A binder for this site on a bacterial DUF192 domain-containing protein has to satisfy several kinds of chemistry at once. Aromatic side chains lie among lysines, acids and amides, spread over a short helix, strands and loops. Covering the greasy parts is useful only if the polar groups covered with them find partners to replace water. The structures and binding outcomes here all come from a predictive model, and none has been measured.

The target sequence is: MKIRTHLKSGMKLVDMKLCGTSLQVEVASTPAEKQKGLMFRQALPENQGMLFRFNKPQQVSFWMDNTAIPLDVGFFTGDGKLREVHSLKPFDLNSVSSKRKDIQYALEVNRGWFKHHCQ

The starting binder, a nanobody, is: QVQLVESGGGLVQAGGSLRLSCAASGRSVSLYHTAWFRQAPGKEREFVAAVLRDGITIYADSVKGRFTISRDNAKNTVFLQMNSLKPEDTAVYYCAAMNYNYWSQDDDDYQYWGQGTQVTVSS

Co-folded model of the target and the binder:
């Protein structure tokens, strides 16, 4: 297993495969990493994303404060299965919450990624 | 930096009620997601209830219908109204706050913590 560090963020950079497509994801595990998220970034390369990890199954919510990149978010149960996909509007102060209460990972990718690769 | 101070804990008979207060200072409480956690002796700290920055409230299943969280921005204070108290609600109750770009029930995602207030529910 190879663990790399993202040069700009200092987060772990991990290769993953989802819907038959390879992704490079920054893993936001610590509170500081999760709180920063993708704020203040101007772009996210194609087939890159940010994976948020939570300690236990739960309902989660996301906001787009200070986030300029059009994103989609995928919510996963602890077994790694994708359960929900939601759109996130840049700078939207309204929350996007999971419908399920058993989410343990969230993946932020460029808007349209899930539709393009997981359909 | 926000500072949080809890009050309103005490001893109460089963079936009774208490209202906990979490007074915030340094920053407006409206800038954060605010939650109550509790910890009984020998147990892990557990999520109780949250009021999110946008006003949405979320409750643990064990307290839903009995507890009500609210936020009063003018008083810079978050309240937890606890009704129909049970002996298993006995714990130290903590007020905690986290930054607002995501929300979770994980206690390690909260940066700001009060000192806690004891609630004891007797049979």

Residues are numbered sequentially along each chain, without an antibody numbering scheme. The binder's CDR3 loop runs along the target from Lys34 and Gln35 to the stretch between Phe54 and Asp65, while CDR2 sits by the target's Trp63 and Ser95. Each step makes one substitution in the working design, the best one so far, and is judged against it.

## Step 1: Ser at 54

With serine in place of Asp54 in CDR2, computed binding goes down sharply. The aspartate rests against the target's Trp63 and hydrogen bonds to its Ser95. The serine variant has no reliably modelled pose, so its contacts cannot be read. A short, neutral hydroxyl may be a poor stand-in for a carboxylate here. Asp54 stays.

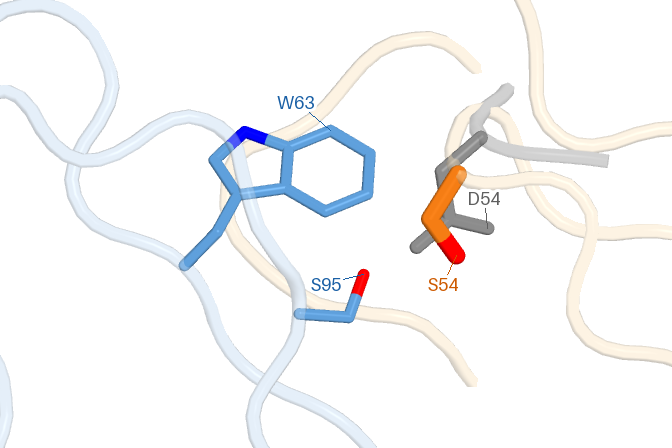
Serine in place of Asp54 near the target's Trp63 and Ser95, with the old side chain gray, the new one orange and target residues blue. Here and below, any dashes link polar atoms that lie close in one sampled model; the discussion ignores those that don't recur across predictions.

## Step 2: Ile at 53

Isoleucine in place of Arg53 leaves predicted affinity about where it was. The arginine forms a salt bridge with the target's Asp65, whereas isoleucine finds no lasting partner. Nearby contacts shuffle, with binder Asn101 gaining a hydrogen bond to target Thr67. That may compensate, or the salt bridge may be worth little against competing water. The working design keeps Arg53.

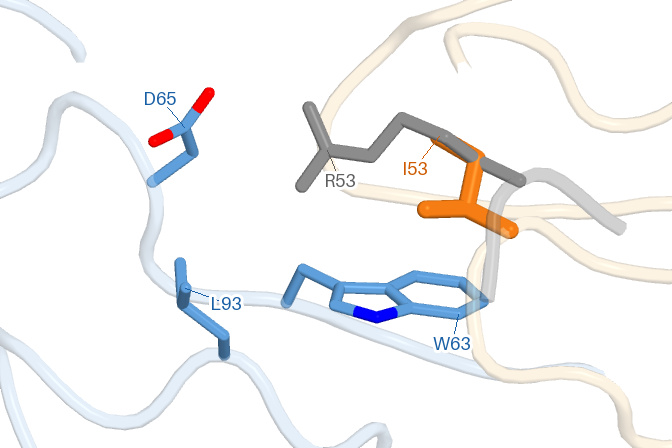
Isoleucine in place of Arg53, with target Trp63, Asp65 and Leu93.

## Step 3: Glu at 105

Putting glutamate in place of Gln105 in CDR3 makes no real difference to computed binding. Both residues lie against the target's Gln58 and hydrogen bond to it through their backbone. Glutamate also touches target Lys56, but forms no salt bridge with it. A bond made by the main chain would be expected to survive such a swap. Gln105 is retained.

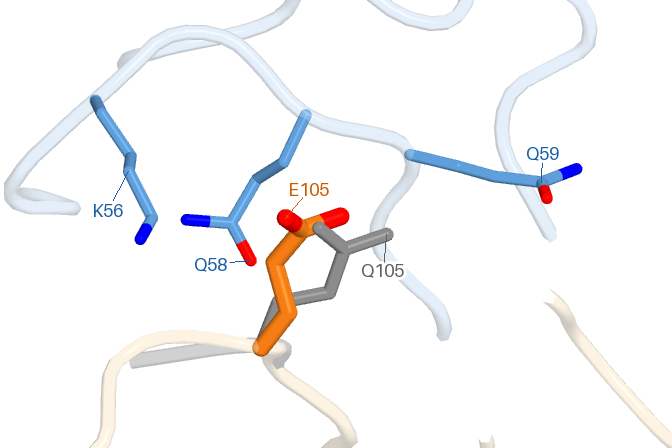
Glutamate in place of Gln105, with target Lys56, Gln58 and Gln59.

## Step 4: Leu at 100

With leucine in place of Tyr100, predicted affinity holds steady. The tyrosine leans on the target's Asp65, while leucine settles against its Gln35. One contact with a polar residue is traded for another, which suggests that the aromatic ring does nothing indispensable. The substitution is not taken up.

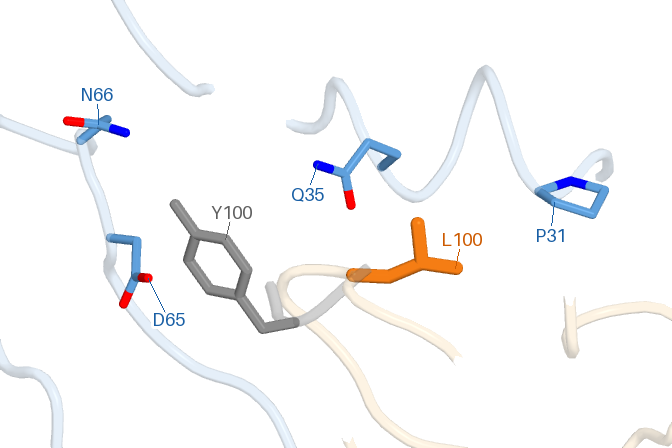
Leucine in place of Tyr100, with target Pro31, Gln35, Asp65 and Asn66.

## Step 5: Lys at 52

Lysine in place of Leu52 in CDR2 leaves computed binding essentially unchanged. Lysine's methylene chain covers the target's Trp63, as the leucine does, and the residue adds a hydrogen bond to target Ser61. Elsewhere, binder Arg53 comes against Trp63, while binder Asn99 and Asn101 give up contacts with target Gln35. Gains and losses appear to cancel, and Leu52 remains.

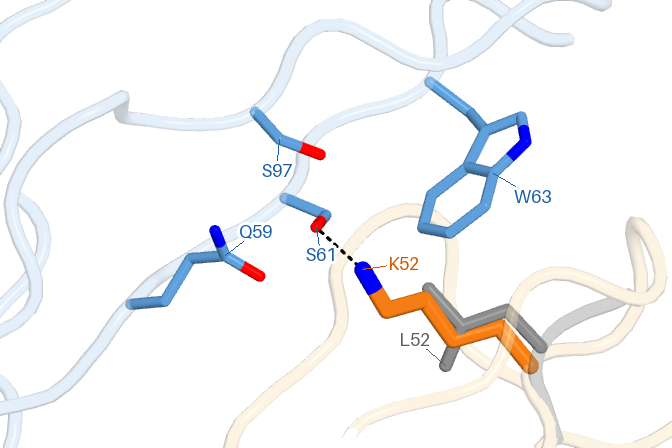
Lysine in place of Leu52, with target Gln59, Ser61, Trp63 and Ser97.

## Step 6: Arg at 52

When the substitution is arginine in place of Leu52, predicted affinity decreases. The leucine's contact with target Trp63 gives way to a pose too uncertain to interpret. Since lysine is tolerated, positive charge alone is an unlikely cause. The broad guanidinium group may be harder to accommodate. The working design is unchanged.

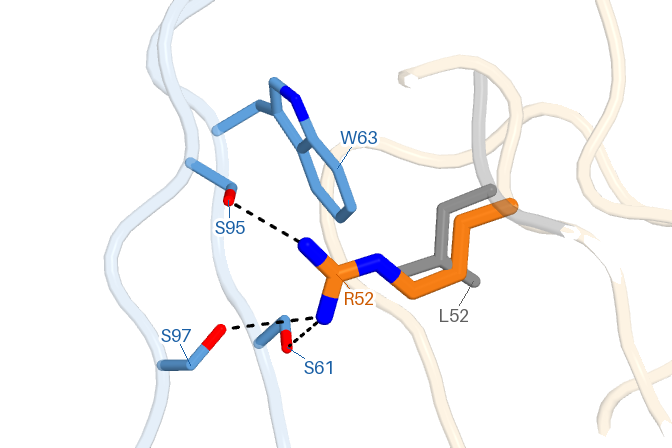
Arginine in place of Leu52, with target Ser61, Trp63, Ser95 and Ser97.

## Step 7: Arg at 54

Computed binding goes down with arginine in place of Asp54. A compact acid that accepts a hydrogen bond from target Ser95 becomes a long cation suited to donating them. That mismatch is a plausible cause, although the model offers no dependable pose to check it against. The aspartate is kept.

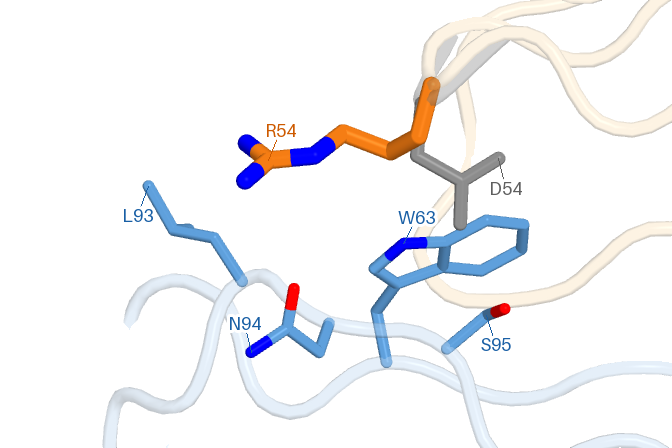
Arginine in place of Asp54, with target Trp63, Leu93, Asn94 and Ser95.

## Step 8: Leu at 54

Leucine in place of Asp54 brings a large decrease in predicted affinity. Leucine is branched much like aspartate and could in principle cover target Trp63, but its side chain cannot hydrogen bond to Ser95. Again the pose is unresolved. Taken with serine and arginine, this suggests that neither shape nor polarity alone is enough, and Asp54 stays.

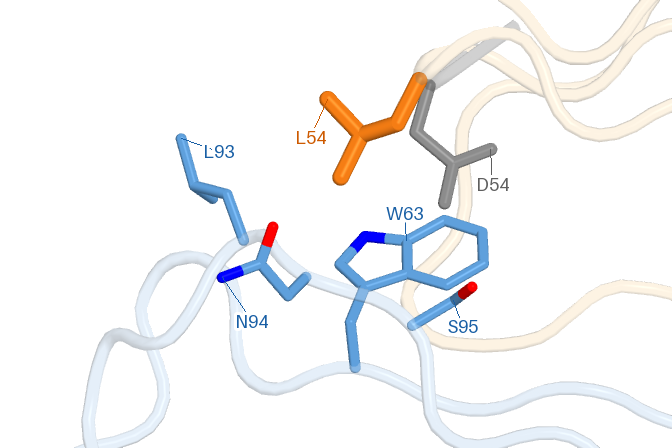
Leucine in place of Asp54, with target Trp63, Leu93, Asn94 and Ser95.

## Step 9: Phe at 58

With phenylalanine in place of Ile58 in CDR2, computed binding goes up. The isoleucine only grazes the target's Gln59, whereas the ring packs properly against it. Binder Trp103 also gains contact with target Ser61, though CDR3 loses some contacts with target Gln35 and Asp65. The longer, flat side chain probably fills space that isoleucine cannot reach. Phe58 joins the working design.

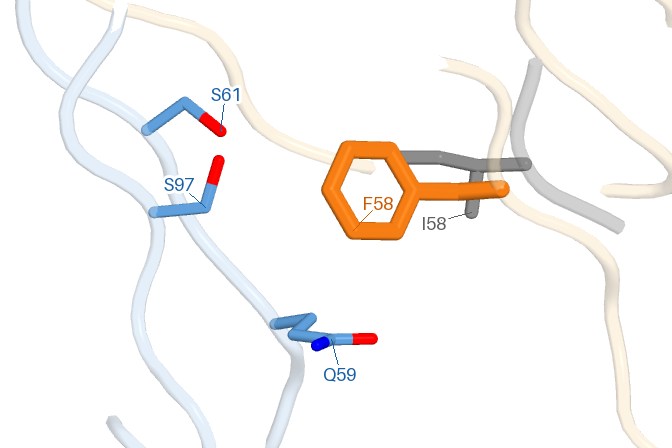
Phenylalanine in place of Ile58, with target Gln59, Ser61 and Ser97.

## Step 10: Ser at 105

Predicted affinity is much the same with serine in place of Gln105. The backbone hydrogen bond to target Gln58 persists. Serine gives up the packing against that residue, but adds a side-chain hydrogen bond to it and a backbone bond to target Lys56. As with glutamate, the main chain seems to matter more than what hangs from it. Gln105 carries on.

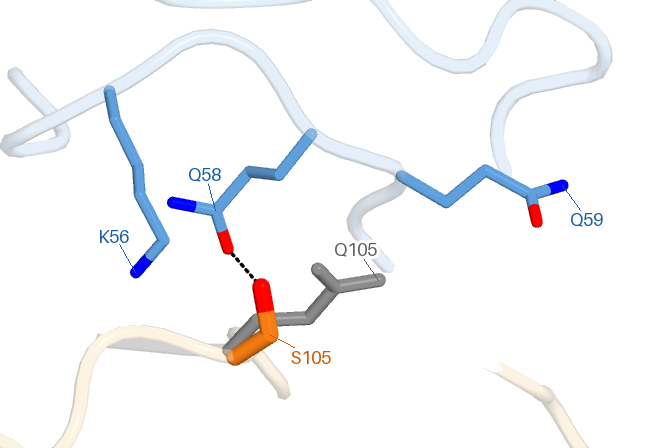
Serine in place of Gln105, with target Lys56, Gln58 and Gln59.

## Step 11: His at 54

Histidine in place of Asp54 makes computed binding go down. In the current working design, the aspartate touches target Trp63 and hydrogen bonds to both the side chain and the backbone of target Ser95. Histidine lies against Ser95 and still bonds to its side chain, but loses the backbone bond and the Trp63 contact. A compact carboxylate able to engage both parts of Ser95 would explain why every replacement falls short. Asp54 is retained.

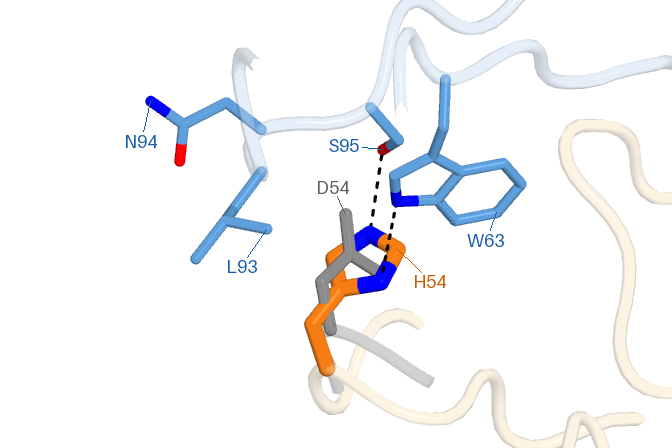
Histidine in place of Asp54, with target Trp63, Leu93, Asn94 and Ser95.

## Step 12: Asn at 100

With asparagine in place of Tyr100, predicted affinity increases. By now the tyrosine packs against the target's Gln35 and hydrogen bonds to it, and asparagine keeps only the packing. Elsewhere, binder Arg53 gains contact with target Trp63, and binder Asp108 with target Pro31. The contacts at position 100 do not explain the gain. Leucine made no difference earlier, so perhaps a side chain both small and polar lets the loops settle better. Asn100 is carried forward.

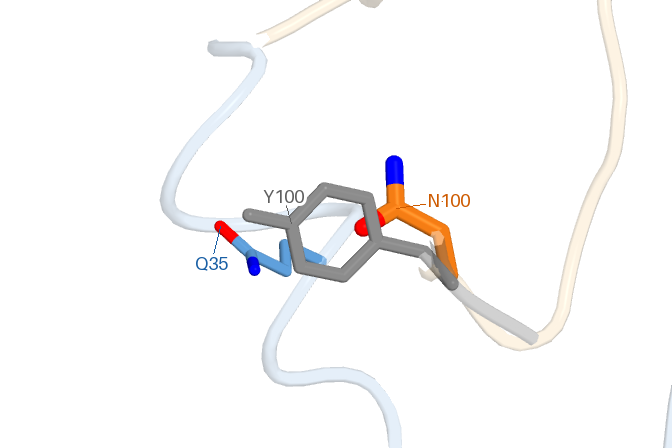
Asparagine in place of Tyr100, with target Gln35.

## Step 13: Lys at 101

Lysine in place of Asn101 in CDR3 sends computed binding up by a large margin. The asparagine lies against the target's Met39, Trp63 and Asp65, hydrogen bonding to Thr67 and to the backbones of Trp63 and Asp65. Lysine gives up the bonds to Asp65 and Thr67, but runs along target Gly37, Met39, Trp63, Met64 and Thr67 and forms a salt bridge with target Glu108. Its backbone now pairs with those of target Lys34 and Gln35 as well as Trp63, and neighbouring binder Asn100 also bonds to Trp63 through its backbone.

The likely reason is that lysine supplies both things this pocket asks for: a hydrocarbon stem to lie beside the methionines and tryptophan, and a positive tip that reaches the acid. Lys101 enters the working design.

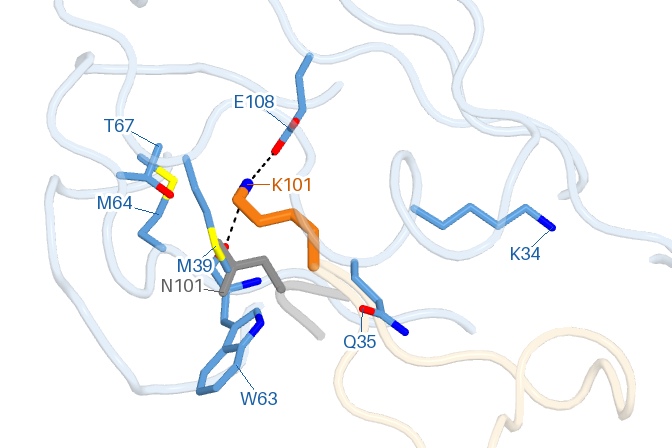
Lysine in place of Asn101, with target Lys34, Gln35, Met39, Trp63, Met64, Thr67 and Glu108.

## Step 14: Trp at 102

With tryptophan in place of Tyr102, predicted affinity decreases steeply. Both rings pack against the target's Lys34, Phe52, Phe54 and Phe62. The difference shows next door, where binder Lys101 loses its backbone bond to target Lys34 and its contact with Met64 and Thr67. The larger indole probably fits this aromatic cluster only by displacing the loop. Tyr102 stays.

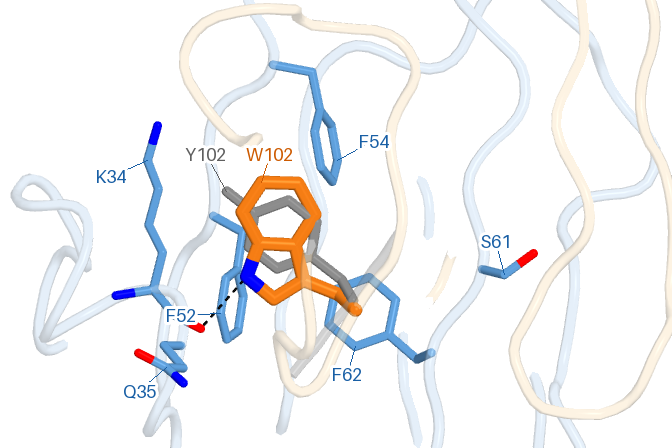
Tryptophan in place of Tyr102, with target Lys34, Gln35, Phe52, Phe54, Ser61 and Phe62.

## Step 15: Asn at 103

Asparagine in place of Trp103 takes computed binding a long way down. The backbone pairing with target Ser61 survives, but the packing against target Val60 and Ser61 disappears. Binder Lys101 also comes away from target Gly37 and Met39, and binder Ser104 from target Phe54. The indole appears to brace the surrounding loop as well as cover its own patch, so the working design keeps it.

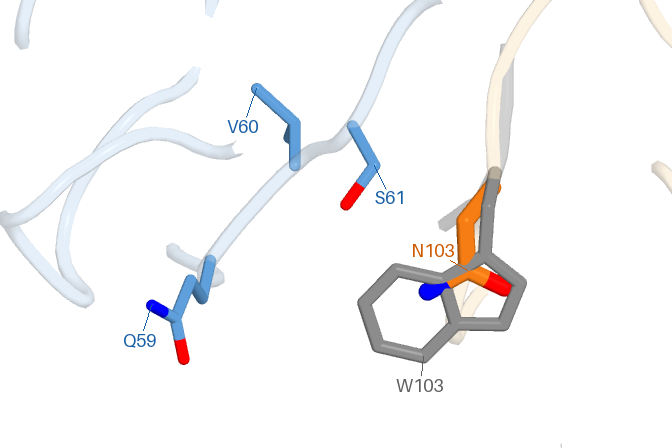
Asparagine in place of Trp103, with target Gln59, Val60 and Ser61.

## Step 16: Gly at 101

Predicted affinity decreases greatly with glycine in place of Lys101. The salt bridge to target Glu108, the packing along the pocket and the backbone bonds to target Lys34 and Gln35 all go, leaving just the backbone pairing with Trp63. New contacts elsewhere, such as binder Phe58 with target Ser97, do not make up for this. Glycine leaves the pocket unfilled and probably loosens the loop too. Lys101 is kept.

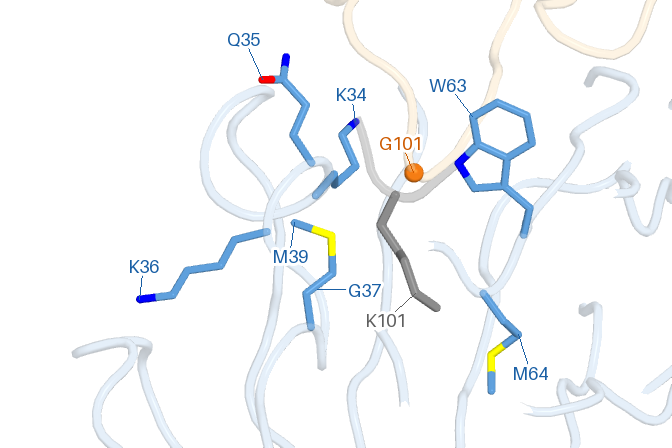
Glycine in place of Lys101, with target Lys34, Gln35, Gly37, Met39, Trp63 and Met64.

## What this target asks of a binder

The best design carries Phe58, Asn100 and Lys101. Its predicted affinity is far above that of the start, and its interface is modelled with confidence.

Its sequence is: QVQLVESGGGLVQAGGSLRLSCAASGRSVSLYHTAWFRQAPGKEREFVAAVLRDGITFYADSVKGRFTISRDNAKNTVFLQMNSLKPEDTAVYYCAAMNNKYWSQDDDDYQYWGQGTQVTVSS

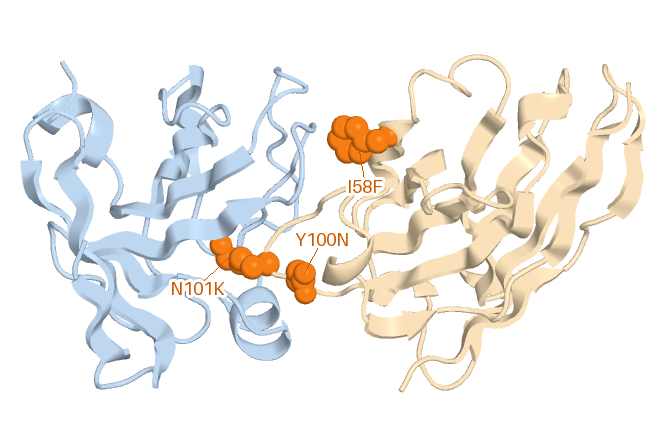
The whole final complex, with the target pale blue, the binder pale orange and side chains that differ from the start as orange spheres.

The predictions favor an interface centred on binder positions 101 to 103, with their backbone paired to the target's Ser61 and Trp63. They favor lysine at 101, long enough to pass the target's methionines and reach its Glu108, tyrosine at 102 against the phenylalanine cluster, and a broad tryptophan at 103 over Val60 and Ser61. Around this core, they prefer a small amide at binder position 100, aspartate at 54 for target Ser95, and an aromatic ring at 58 for target Gln59.

Binder positions 53 and 105 look more forgiving, and 52 accepts leucine or lysine. What the predictions advise against is arginine at 52, trading away the carboxylate at 54, shortening 101 or 103, and enlarging the ring at 102, where even a substitution that keeps its own contacts can cost its neighbour's.